A minibinder against replication factor C subunit 3

The target was replication factor C subunit 3 from Neoptera, possibly a single domain of it.

Target sequence: MRYPFTPDQPLPEQDWLKYLQGTANIIVKEQSPQTLLQVRERLYELLTRGCPPGHIFKHLTVELVRNCCDVQLKMDVVGWAAMFDHRMQQGSKAIIHLEAFVARFMCIYKKFMEDNLVGMEDMTDMF

Starting binder: MSKNDKKISAEEFDKIIEKMPNYSNSVKLRALLYLYEIYGDPKKVKKLEKALDKASKVKNLSEEKREKLDKKMQKVIDEIKKEQ

Predicted structure:
Amino acid sequence: MRYPFTPDQPLPEQDWLKYLQGTANIIVKEQSPQTLLQVRERLYELLTRGCPPGHIFKHLTVELVRNCCDVQLKMDVVGWAAMFDHRMQQGSKAIIHLEAFVARFMCIYKKFMEDNLVGMEDMTDMF
Amino acid sequence: MSKNDKKISAEEFDKIIEKMPNYSNSVKLRALLYLYEIYGDPKKVKKLEKALDKASKVKNLSEEKREKLDKKMQKVIDEIKKEQ
């Protein structure tokens, strides 16, 4: 029998942050069901490696909002993040709330981007 | 030129508070926590974290205690608005 590998250890905080930055980039690149499944797998990996769920929520939200230049979009994302994080803190399974937040973000982000690409304008002036 | 965007504008603050009229004060505090984390204001982050932690410890909950806690949270929101 081979000697065992080094025991699994929690990811260093710098690696969590880079992983979450990469996850945020995946989310903003494509808002599809396939992408949501990929993102869920990434978030579940963080949870199984012992990343605190509140830290995942906070840092994922920060990275997503950095991709939102519109003030209204930014405030919408922050509001939904706060609501889902609050529900998670009440003792529910973290992955359910993280996935729900990502799905909600994808919906509002995709609609925002489609409205701006089609009309060359913000959401208040649909064309 | 956005290097010193360390302060939340009054517009951004009001949008968080007023955009979510059906949200509880604990959700509003958490939204403010995220905003001040994004803008890099560690003093306000600590103040908001302390208020949220204190709120999470009050779990057996007569309506009187819930209302008192809600008023305390509203006071923190009002104080932060005053400080920006």
């Amino acid at each position: 029998m081979r000697y065992p590998f080094t025991p699994d250890q929690p990811l260093p905080e710098q690696d969590w942050l880079k992983y979450l930055q990469g996850t945020a980039n995946i989310i903003v690149k494509e808002q599809s069901p396939q992408t949501l499944l990929q993102v869920r797998e990434r978030l579940y990996e963080l949870l199984t490696r012992g990343c605190p769920p509140g830290h995942i929520f906070k840092h994922l939200t920060v990275e997503l909002v950095r991709n939102c230049c519109d003030v209204q979009l930014k405030m919408d994302v922050v509001g939904w993040a706060a609501m889902f994080d609050h529900r998670m803190q009440q003792g529910s399974k973290a992955i359910i709330h993280l996935e729900a937040f990502v799905a909600r973000f994808m919906c509002i982000y995709k609609k925002f981007m489609e409205d701006n690409l089609v009309g060359m304008e913000d959401m208040t002036d649909m064309f | 030129m956005s290097k010193n965007d360390k302060k939340i504008s009054a517009e951004e603050f009001d949008k968080i508070i007023e955009k979510m009229p059906n949200y509880s004060n604990s959700v509003k505090l958490r939204a403010l926590l995220y905003l001040y984390e994004i803008y890099g204001d560690p003093k306000k982050v600590k103040k908001l974290e302390k208020a949220l932690d204190k709120a999470s410890k009050v779990k057996n909950l007569s309506e009187e205690k819930r209302e008192k806690l809600d008023k305390k949270m509203q006071k923190v929101i009002d104080e932060i608005k005053k400080e920006q």

All structures and binding outcomes here were computed, not measured.

The first step made K19L in the binder's first helix, and the variant was predicted to bind about as well as the start. Lysine had formed a salt bridge with target D76, whereas leucine lay against target M75. The hydrophobic contact may have offset the lost charge pair. K19 was kept.

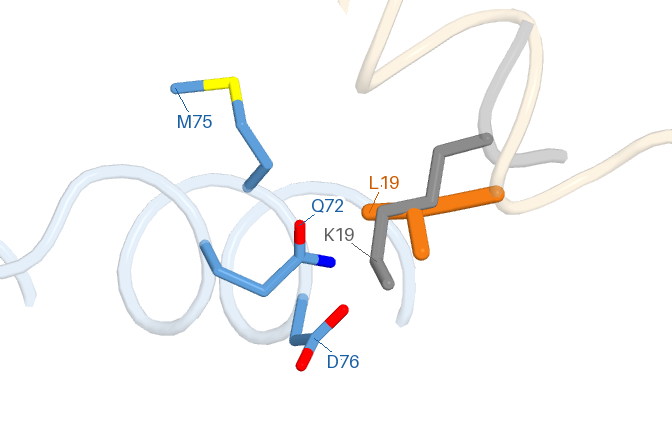
K19L near target Q72, M75 and D76, with the old side chain gray, the new one orange and target residues blue. The close-ups each come from a single predicted structure, whose polar contacts are dashed; some don't hold up in repeat predictions, and the text doesn't count them.

Relative to the start, K3S with Y34H strengthened the predicted interaction. Loop position 3 had no steady contact either way. In the second helix, histidine retained tyrosine's hydrogen bond to target D85 and its contact with A81, but exchanged K58, T61 and V78 for F57 and A82. Binder R30 also reached target Q89. The smaller ring may have fitted better, though neither edit was tested alone. Both were carried forward.

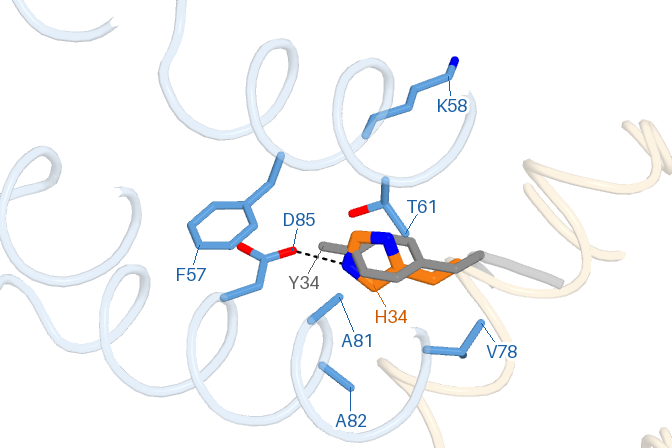
Y34H among target F57, K58, A81, A82 and D85.

With I38L, in the second helix, the predicted grip loosened. Isoleucine had touched target V62 and V65, while leucine held only V65. The two side chains differ just in branching, so shape probably mattered. I38 stayed.

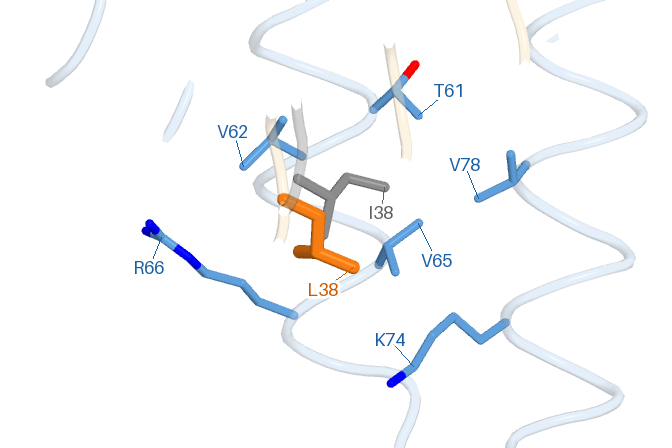
I38L beside target V62 and V65.

When I16P and K19P were made together, predicted binding fell sharply, and the binder could not be placed reliably. I16 had rested against target M75 and V78, while K19 now only grazed Q72. Proline lacks a backbone hydrogen-bond donor, so two of them probably disrupted the first helix. Both were dropped.

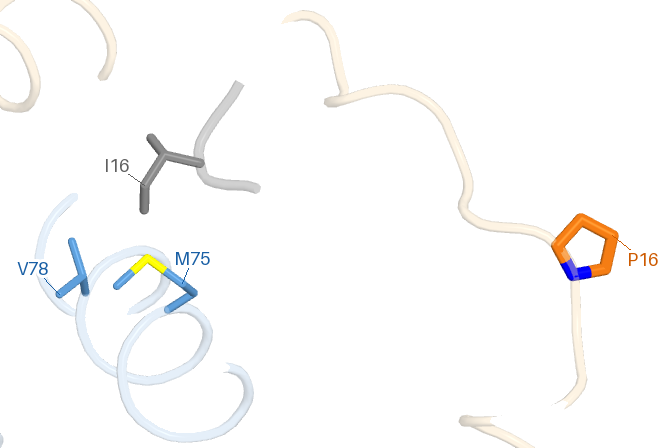
I16P, laid onto the earlier design's pose, near target M75 and V78.

The K19S and L35F variant, set against the best design so far, was a far weaker predicted binder. L35, in the second helix, had met target M75 and V78, and K19 had brushed Q72. With no dependable model of the complex, the loss could not be assigned to either edit, and neither was kept.

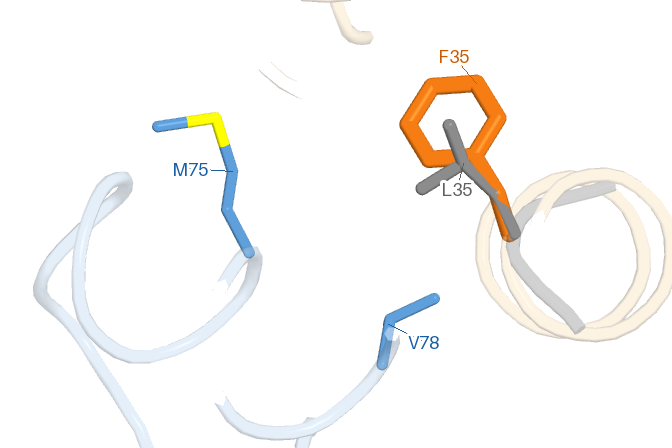
L35F near target M75 and V78.

Relative to the best design so far, Y23L made the predicted interaction neither stronger nor weaker. Both side chains reached from the binder's loop to target M83, suggesting that a nonpolar contact sufficed there. Y23 remained.

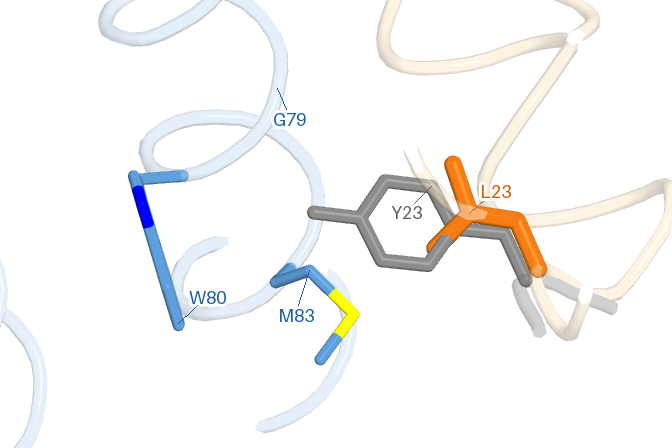
Y23L beside target G79, W80 and M83.

With K15I and I16L, the predicted grip tightened greatly. The partners of these first-helix positions did not change: target V71 and M75 for position 15, and M75 and V78 for position 16. Binder K19 additionally settled against target Q72 and M75. Replacing a charged side chain on this hydrophobic patch plausibly helped, as might leucine's preference for helices, but the contributions were not separated. Both edits were adopted.

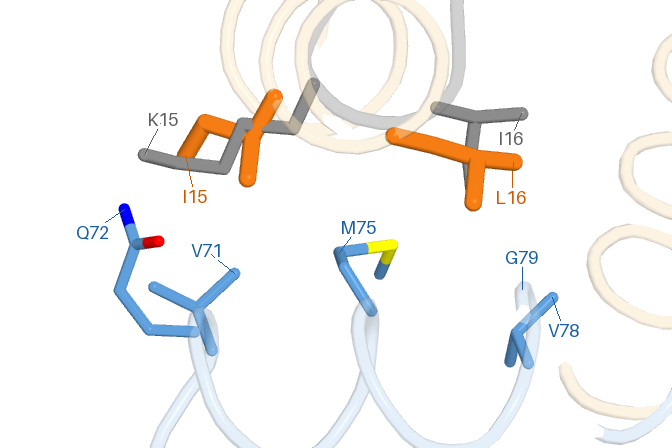
K15I and I16L against target V71, M75 and V78.

When L35A and E37D were made in the second helix, predicted binding went down. Alanine lost target M75 and scarcely reached V78, and binder K19 also lost M75. Aspartate added a salt bridge to the existing contact with target K58, but this apparently could not offset the thinner packing. The pair was discarded.

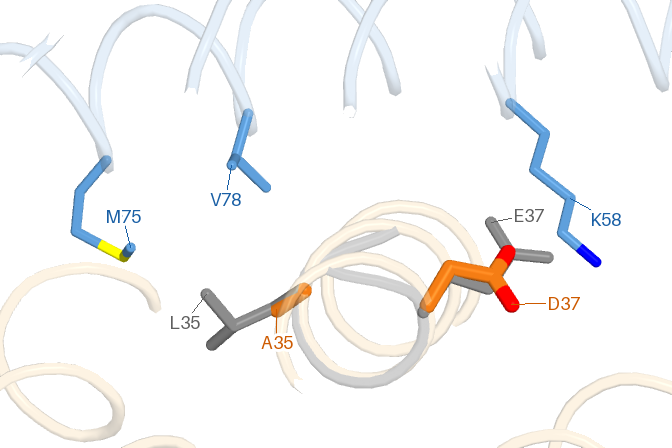
E37D and L35A near target K58, M75 and V78.

The variant with L35F alone was a stronger predicted binder than the best design so far. Phenylalanine kept target M75 and gave up V78. Elsewhere, binder E12 formed a salt bridge with target K74, I15 reached Q72 and Y23 reached G79, so the ring may have reseated the binder favorably. The earlier loss with this edit had involved K19S and different residues at 15 and 16. F35 was carried forward.

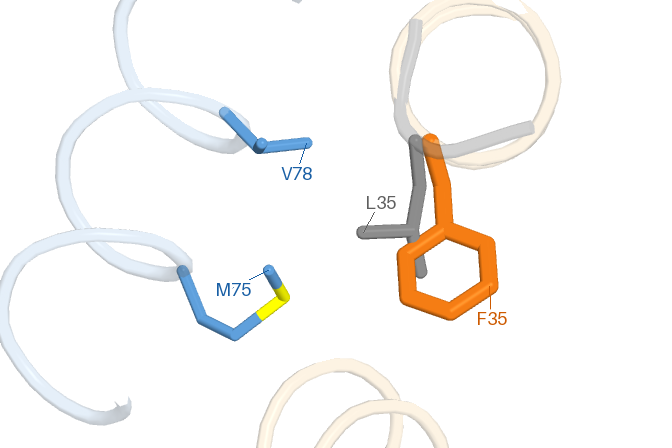
L35F beside target M75 and V78.

Relative to that design, E37I with I38M weakened the predicted interaction. Position 37 still touched target K58 but no longer offered an opposite charge. Methionine kept target V65 and traded V62 for V78, while binder R30 lost target Q89. Either edit could have been responsible, and neither was retained.

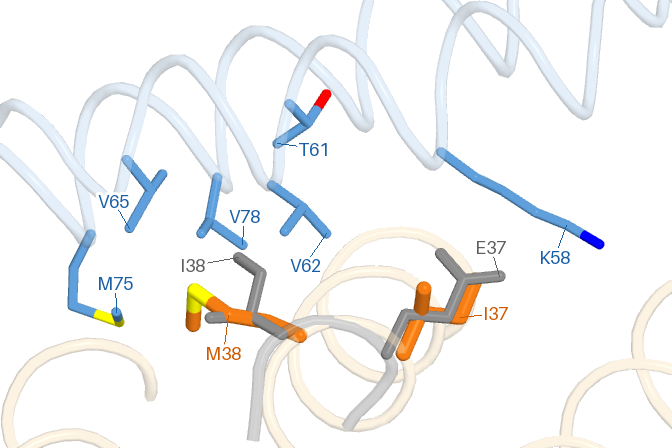
I38M and E37I near target K58, V62, V65 and V78.

With R30H and I38N, the predicted grip loosened drastically, leaving no trustworthy placement. R30 had stretched from the second helix across target A82, D85 and Q89. Histidine was shorter and largely uncharged, and asparagine brought a polar group to the site facing target V62 and V65. Both were plausible liabilities, and both were dropped.

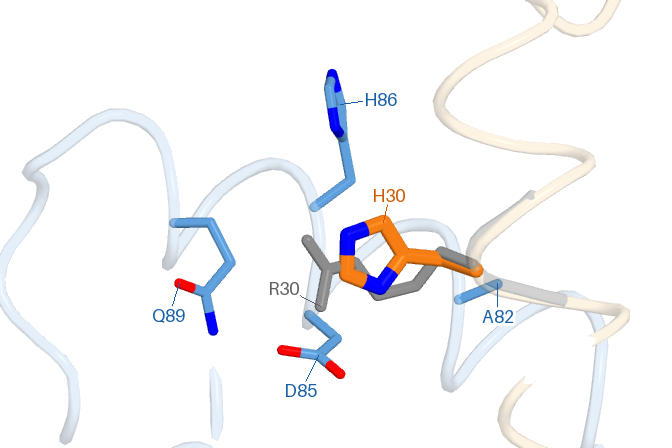
R30H, laid onto the earlier design's pose, near target A82, D85, H86 and Q89.

When L16F and S26V were combined, predicted binding declined. Phenylalanine kept target M75 and V78, and valine, early in the second helix, met target H86 more fully than serine had. However, binder E12 lost its salt bridge to target K74, perhaps because the bulky ring shifted the first helix. The pair was set aside.

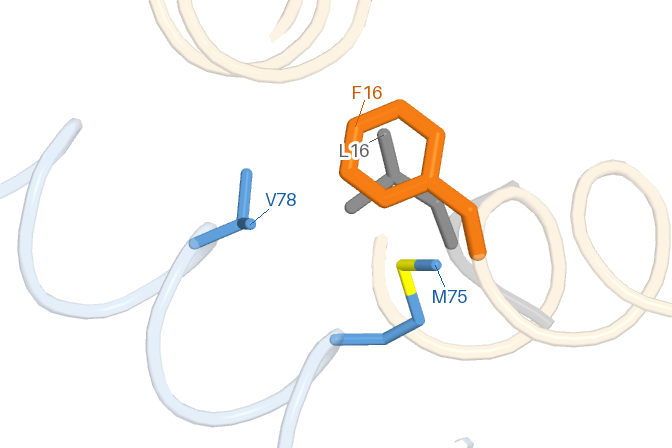
L16F against target M75 and V78.

The L16K and F35I variant was predicted to bind far more weakly than the best design so far, and its position was uncertain. Both original residues had covered target M75. A charge on that hydrophobic surface and the loss of the neighboring ring could each have hurt. L16 and F35 stayed.

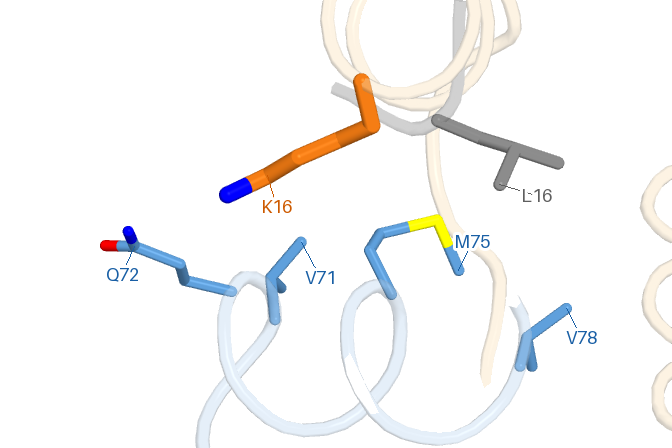
L16K near target V71, Q72, M75 and V78.

Relative to the best design so far, K19T with A31R made the predicted interaction much weaker, with no convincing arrangement of the complex. By now K19 hydrogen-bonded to target Q72, lay along M75 and formed a salt bridge with D76, a span threonine was unlikely to match. A31, in the second helix, had just skimmed target V78 and A82, where arginine may have lacked room. Neither edit was kept.

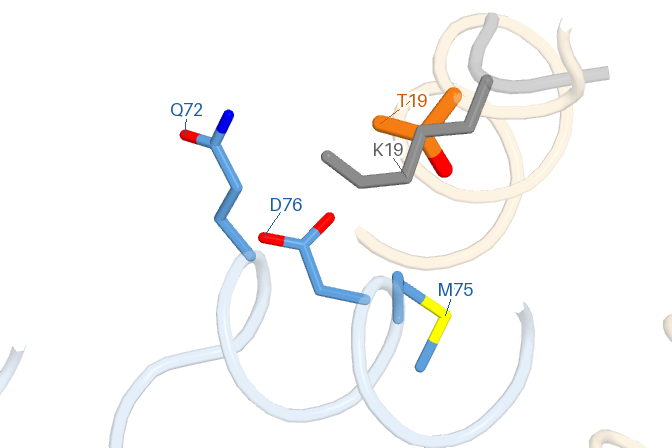
K19T near target Q72, M75 and D76.

With Y23L and I38A, the predicted grip slackened greatly. L23 made no steady contact where tyrosine had met target G79 and M83, alanine kept V62 but lost V65, and the bridge from binder E12 to target K74 disappeared. Since Y23L had been tolerated before, I38A was the likelier cause, although the background had changed. Both were discarded.

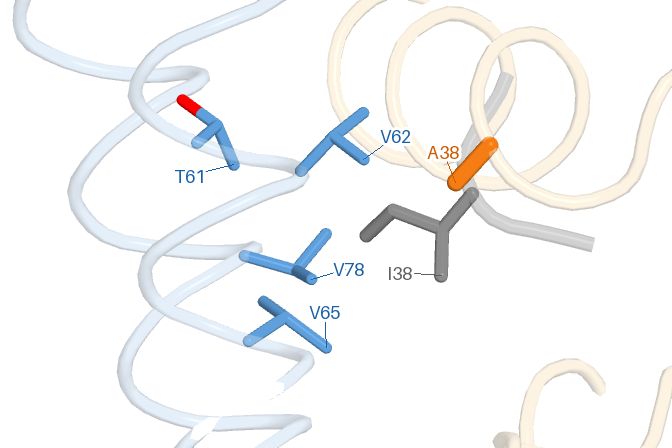
I38A near target V62 and V65.

When H34R was made, predicted binding went down. Arginine formed a salt bridge with target D85 but abandoned F57, A81 and A82 for K58, a residue of like charge. The snug fit of the ring seemed to be worth more than the charge pair. H34 stayed.

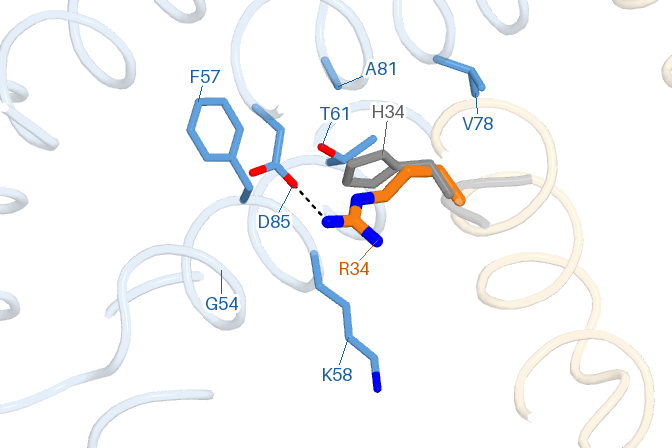
H34R among target F57, K58, A81 and D85.

The variant with S26V alone was predicted to be about equivalent to the best design so far. Its fuller contact with target H86 brought no evident benefit, and S26 was kept. This pointed to L16F as the cause of the earlier decline when the two were paired.

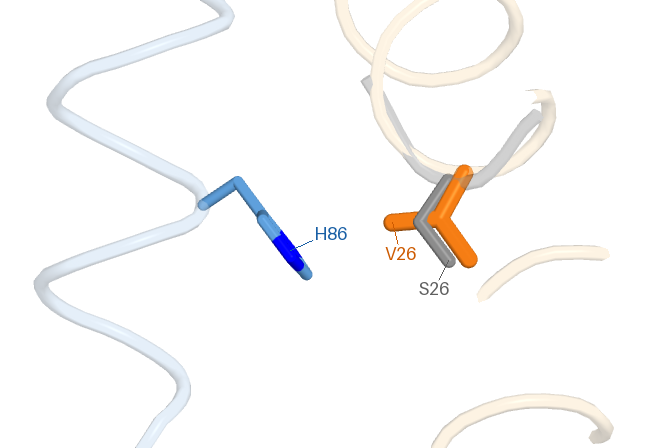
S26V beside target H86.

Relative to the best design so far, V27K with H34L greatly weakened the predicted interaction. In the second helix, lysine kept target A82 and M83 but lost H86. Leucine touched more target residues than histidine had, yet lost F57 and the hydrogen bond to D85. New salt bridges from binder E37 and E49 to target K58 did not rescue it. A misplaced charge or the missing hydrogen bond may have been responsible, and both edits were dropped.

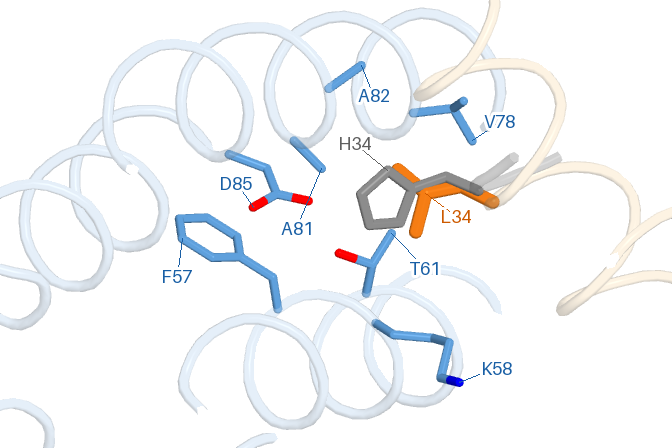
H34L among target F57, K58, V78, A81, A82 and D85.

The best design overall carried K3S, K15I, I16L, Y34H and L35F. It had a confidently modelled interface and was predicted to bind far better than the start.

Final binder: MSSNDKKISAEEFDILIEKMPNYSNSVKLRALLHFYEIYGDPKKVKKLEKALDKASKVKNLSEEKREKLDKKMQKVIDEIKKEQ

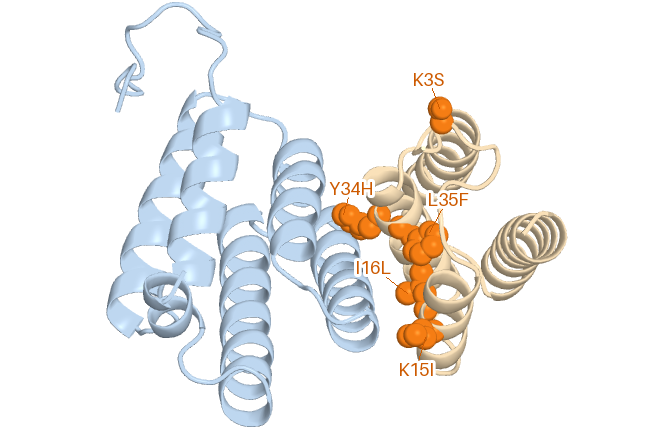
The final complex, with the target pale blue, the binder pale orange and the side chains that differ from the start as orange spheres.

For this target, the predictions favored hydrophobic cover of the helical surface at V71, M75 and V78, supplied by binder I15, L16 and F35. They favored isoleucine at binder position 38, spanning target V62 and V65, and a compact polar ring at 34, touching target F57 while hydrogen-bonding to D85. Binder Y23 and V27 covered target M83. Around these contacts, long charged side chains remained: binder E12 by target K74, K19 by D76, R30 by D85 and E37 by K58.

The predictions disfavored leucine at binder position 38, arginine at 34 and, by inference, phenylalanine at 16. Paired edits also argued, less decisively, against prolines in the first helix, added charges at 16, 27 or 31, and small side chains at 35 or 38. An extra salt bridge did not by itself improve predicted binding when close packing was lost.